# A minibinder against a Microviridae nonstructural protein

The starting design is a 70-residue helical minibinder that sits against strands and loops of its target, a nonstructural protein from Microviridae sp.

Target: MLMQVFSILDVKTGAFGSPFFAFNVSVAQRNVAAAVRDGESMLSKFPGDFQLFQIGSFDDGSGLLEPMVPPLAVCNVASLREVVHAS

Starting design: SNFSEEVLEQIDLFAEFVRNVKVETLYKQFGGDPEAYAKAYVKQAFKDLSEEETEELIKVLLEILEKAEQ

On binder helix 1, Leu13 rests on target Gln51, Ala73, Cys75 and Asn76, while Phe17 covers target Leu9, Phe16 and Phe53. Helices 2 and 3 gather around the target stretch from Val69 to Ala73.

Nothing here is measured: all structures and effects on binding are computed predictions. Every mutation is in the binder, and each trial starts from and is compared with the running best, which changes only where stated.

## Helix 1 and the edge of helix 2

Trial 1. Is p.Phe17Tyr/p.Asn20Val predicted to improve affinity for the target?

Result: Yes, predicted affinity improves, and both mutations carry forward. Binder Asn20 meets only target Val11, whereas valine also reaches target Leu9 and Gly14. Binder Tyr17 keeps target Phe16 and Phe53 but releases Leu9. Valine plausibly suits this nonpolar patch better than an amide, though neither mutation is tested alone.

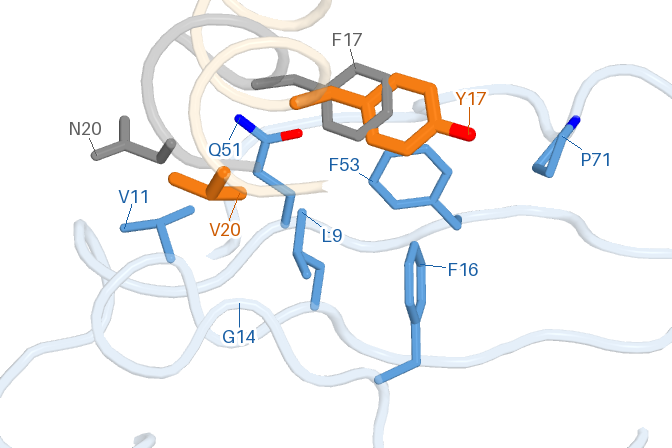
The p.Phe17Tyr/p.Asn20Val sites, with old side chains gray, new ones orange, and target residues including Leu9, Val11, Phe16 and Phe53 blue. Each close-up shows one of several predicted models, with close polar atoms joined by dashes; some don't hold up in repeat predictions, and the text doesn't count them.

Trial 2. True or false: relative to the running best, p.Glu16Val is predicted to favor binding?

Result: False; predicted binding is about the same. Binder Glu16 already leans on target Val11, and valine adds target Gln51 without evident benefit.

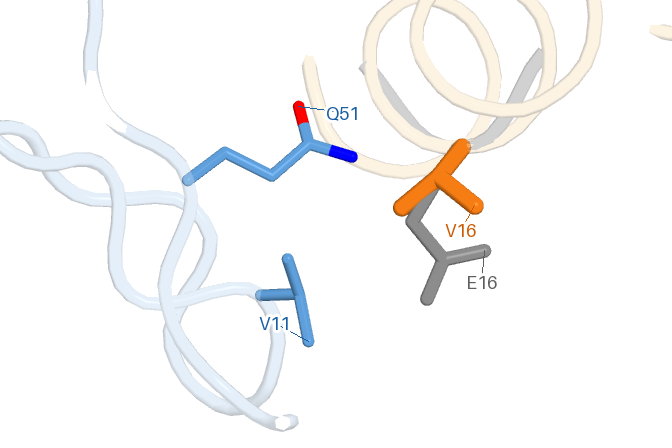
Binder p.Glu16Val beside target Val11 and Gln51.

Trial 3. Would p.Gln29Thr be predicted to mature affinity?

Result: No, computed affinity stays roughly flat. The shorter threonine lets go of target Val69, while binder Ala40 and Tyr41 gain contacts along target Pro70 to Ala73. The lost contact may be dispensable, or the gains may offset it.

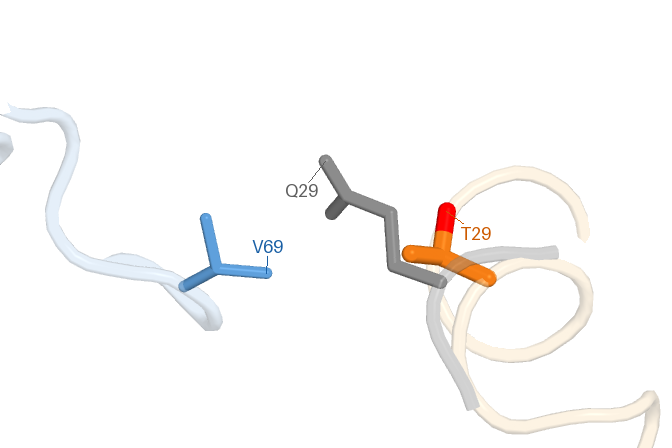
Binder p.Gln29Thr with target Val69.

Trial 4. Is the p.Glu16Phe/p.Phe30Tyr variant expected to keep, gain or lose binding?

Result: It is expected to lose binding heavily. Beforehand, binder Glu16 touches target Val11, and binder Phe30 covers target Val69 and Pro70. The variant cannot be placed reliably on the target, so contacts cannot explain the loss or assign it to either mutation.

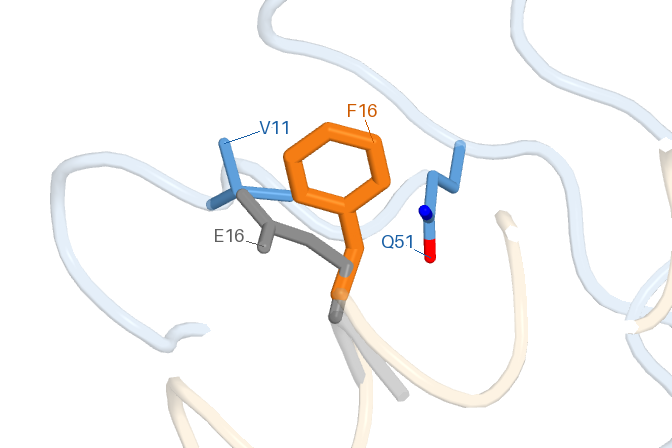
The p.Glu16Phe site with target Val11 and Gln51.

Trial 5. Does p.Leu13Met improve this binder's modelled affinity?

Result: Yes, modelled affinity improves, and Met13 joins the running best. Like leucine, it lies against target Gln51, Cys75 and Asn76 and hydrogen-bonds through its backbone to that glutamine, though it leaves target Ala73. Binder Ala40 and Gln44 gain packing against target Pro70, so flexible methionine may let the whole binder settle better.

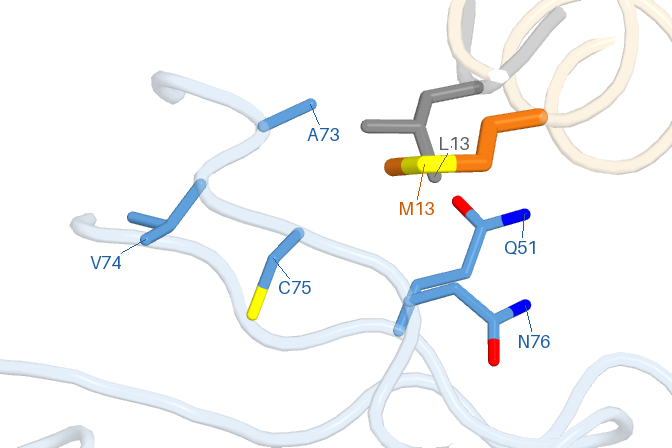
Binder p.Leu13Met among target Gln51 and Ala73 through Asn76.

## Around target Pro70

Trial 6. True or false: p.Tyr37Met is expected to favor binding?

Result: True; predicted binding strengthens, and Met37 is kept. Both side chains rest on target Pro70. Elsewhere, binder Tyr41 gains target Leu72, and binder Met13 trades target Asn76 and its Gln51 hydrogen bond for target Ala73 and Val74. A slimmer nonpolar side chain may fit more easily against the proline ring.

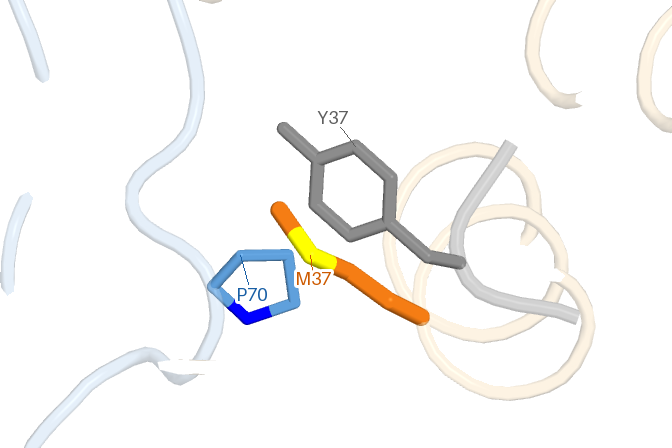
Binder p.Tyr37Met next to target Pro70.

Trial 7. Would p.Gln29Val/p.Phe30Trp count as affinity-maturing in the predictions?

Result: No, it sharply erodes predicted affinity. Both positions keep their partners in the target's Val69–Pro70 loop, while binder Val21 loses target Leu9. Tryptophan's bulk might shift the binder, but the contacts explain little and the mutations are not separated.

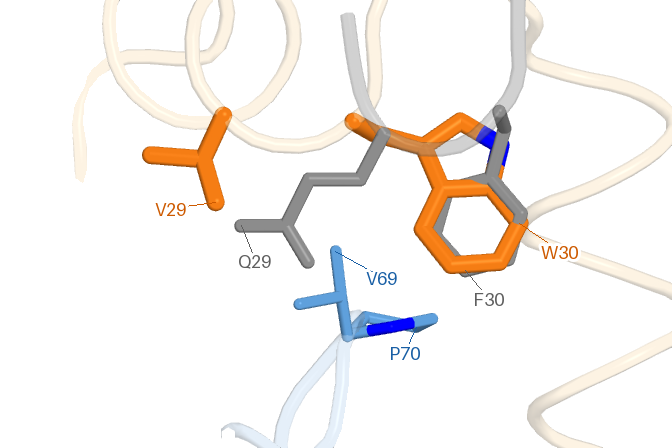
Binder p.Gln29Val/p.Phe30Trp at target Val69 and Pro70, with the old binder laid onto the new pose.

Trial 8. Should the p.Leu26Asn variant be expected to keep, gain or lose binding?

Result: A large loss is predicted. Binder Leu26 only grazes target Pro70 and Pro71, and asparagine makes no lasting contact. Other contacts rearrange, with binder Val20 leaving target Val11 and binder Met37 leaving target Pro70. Leucine may support the binder's own packing in a way a polar amide cannot.

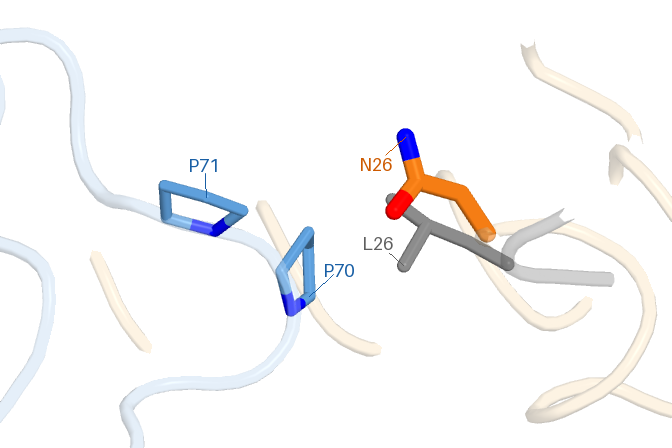
Binder p.Leu26Asn with target Pro70 and Pro71.

Trial 9. Is affinity predicted to improve with p.Tyr41Gln?

Result: No, predicted affinity drops steeply. Binder Tyr41 spans target Pro70 and Leu72 and hydrogen-bonds to the backbone of target Ala73. Glutamine retains only the proline contact. Tyrosine probably suits this site by pairing a broad ring with a hydroxyl that reaches the strand.

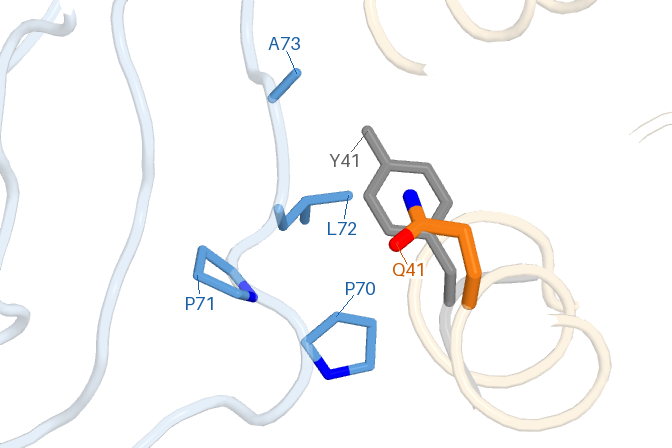
Binder p.Tyr41Gln alongside target Pro70 through Ala73.

## The patch around target Leu9

Trial 10. True or false: relative to the running best, p.Tyr17Leu would favor modelled binding?

Result: False; it strongly disfavors modelled binding. Leucine still touches target Phe16 and Phe53, although binder Val21 loses target Leu9. An aromatic ring likely fits against these phenylalanines better than a smaller, branched side chain does.

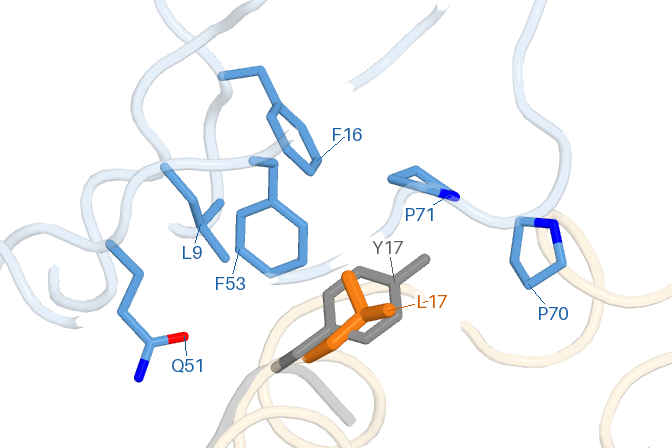
Binder p.Tyr17Leu amid target residues including Leu9, Phe16 and Phe53.

Trial 11. Is p.Glu16Asn/p.Val20Leu predicted to be an affinity-maturing change?

Result: No, it greatly erodes computed affinity. Binder Glu16 lies against target Val11 and Gln51, whereas asparagine merely brushes the latter. Binder Leu20 keeps target Val11 and Gly14, but both it and binder Val21 lose target Leu9. Poorer packing on this patch may be responsible.

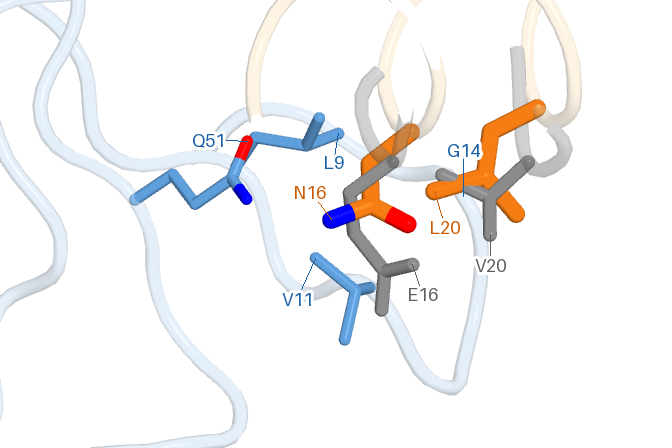
Binder p.Glu16Asn/p.Val20Leu with target Leu9, Val11, Gly14 and Gln51.

## The interface rim and its supports

Trial 12. Is the p.Leu26Asp variant predicted to keep, gain or lose binding?

Result: It is predicted to lose a great deal. Leucine's faint touch on target Pro70 and Pro71 disappears, with no other contact changing. As with asparagine, this suggests that the binder needs a nonpolar residue here to hold its helices in place.

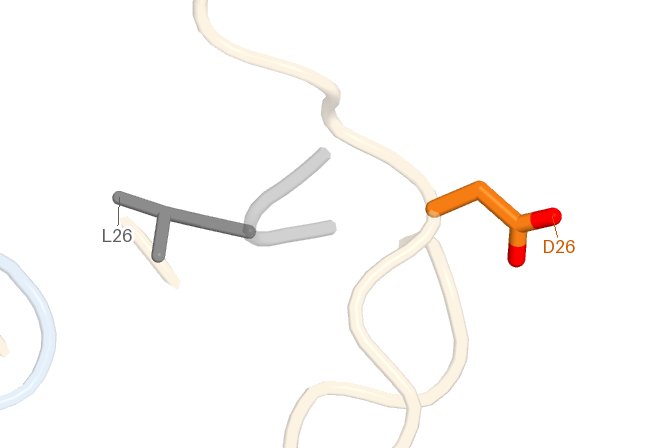
Binder p.Leu26Asp, with the old binder laid onto the new pose and no target residue near enough to draw.

Trial 13. Does p.Phe30Tyr/p.Ala45Gln improve computed affinity?

Result: No, computed affinity falls sharply. Binder Tyr30 keeps target Pro70 but loses Val69. Binder Gln45 turns alanine's light touch on target Leu72 into packing and hydrogen-bonds to the target Ala73 backbone, while binder Gln10 loses its own bond there. The new contacts may come at the expense of old ones, and either mutation could be responsible.

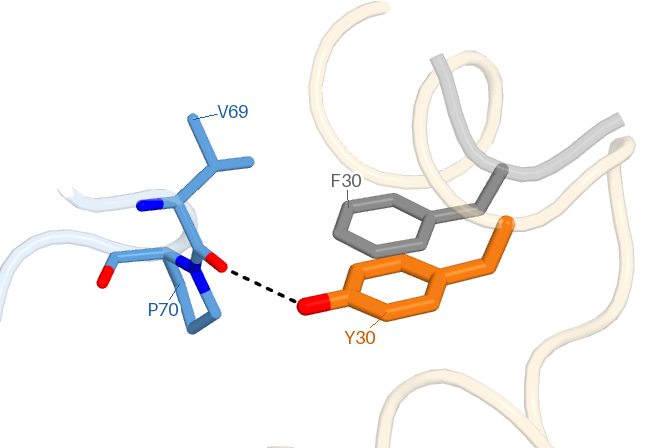
The p.Phe30Tyr site with target Val69 and Pro70.

Trial 14. True or false: p.Gln10Asn/p.Leu26Phe is predicted to favor binding?

Result: False; predicted binding weakens. Binder Asn10 preserves the hydrogen bond to the target Ala73 backbone, while binder Phe26 lacks even leucine's slight target contact. A shorter amide or a bulkier ring could strain the fit, but the contacts do not say which.

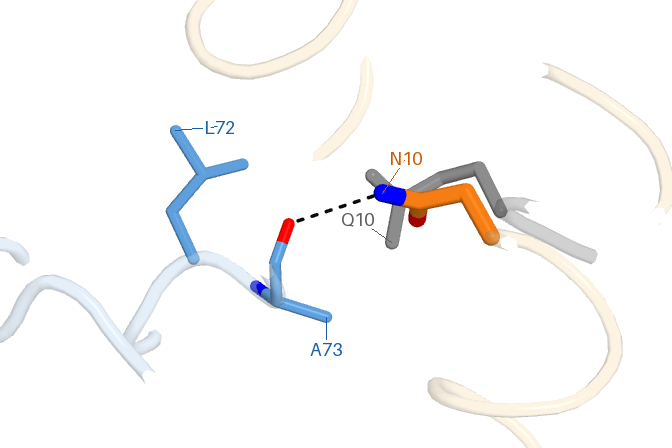
The p.Gln10Asn site with target Leu72 and Ala73.

Trial 15. Would p.Met37Ala/p.Ala45Gly be expected to mature affinity?

Result: No, it severely erodes predicted affinity. Binder Ala37 scarcely reaches target Pro70, where methionine packs, and binder Gly45, like alanine, only skims target Leu72. Lost packing and glycine's tendency to loosen helices could both contribute.

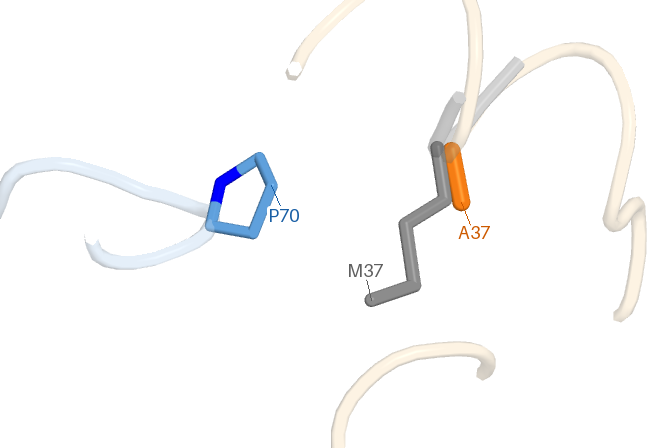
The p.Met37Ala site with target Pro70.

Trial 16. Is the p.Glu16Asn/p.Val21Thr variant expected to keep, gain or lose binding?

Result: It is expected to gain binding, and both mutations carry forward. Binder Asn16 replaces packing on target Val11 and Gln51 with a hydrogen bond to the latter, and binder Met13 regains its backbone bond there. Binder Thr21, shaped much like valine, keeps target Leu9. Asn16 also appears in trial 11, which casts suspicion on binder Leu20 there without proving it harmful.

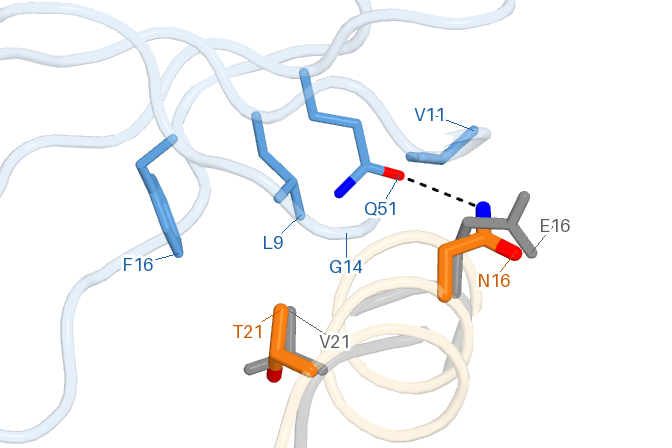
Binder p.Glu16Asn/p.Val21Thr with target residues including Leu9, Val11 and Gln51.

Trial 17. Is p.Gln10Asn/p.Tyr27Leu predicted to improve affinity?

Result: No, predicted affinity drops greatly. Binder Asn10 keeps the bond to the target Ala73 backbone, and neither residue at binder position 27 steadily touches the target. The contacts leave the loss unexplained, though altered packing within the binder is possible.

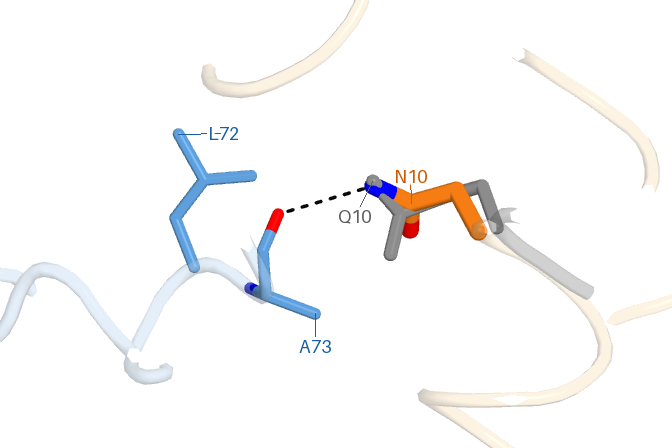
The p.Gln10Asn site beside target Leu72 and Ala73.

## The whole interface

The overall best design comes from trial 16 and is predicted to bind far better than the start. It carries p.Leu13Met/p.Glu16Asn/p.Phe17Tyr/p.Asn20Val/p.Val21Thr/p.Tyr37Met.

Final design: SNFSEEVLEQIDMFANYVRVTKVETLYKQFGGDPEAMAKAYVKQAFKDLSEEETEELIKVLLEILEKAEQ

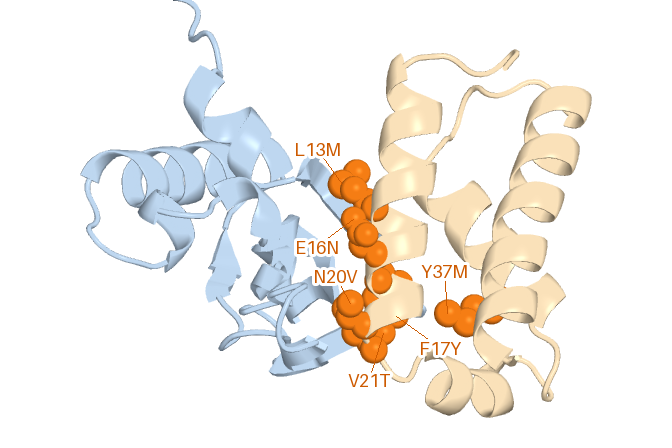
The final complex, with the target pale blue, the binder pale orange and side chains that differ from the start as orange spheres.

Along helix 1, the predictions favor an aromatic ring at binder position 17 against target Phe16 and Phe53, and flexible methionine at binder position 13 over target Ala73 to Cys75. The favored combinations also put compact, branched binder Val20 and Thr21 on target Leu9, with hydrogen bonds from binder Asn16 to target Gln51 and from binder Gln10 to the target Ala73 backbone.

Around target Pro70, they favor a largely nonpolar cradle of binder Phe30, Met37 and Tyr41, with the tyrosine also bonding to the target backbone and binder Leu26 apparently acting as a support.

In the binder, they disfavor polar residues at 26, leucine at 17 and glutamine at 41. Larger rings at 30, leucine at 20 or 27, asparagine at 10, alanine at 37 and replacements for Ala45 also call for caution, though that evidence comes only from paired mutations.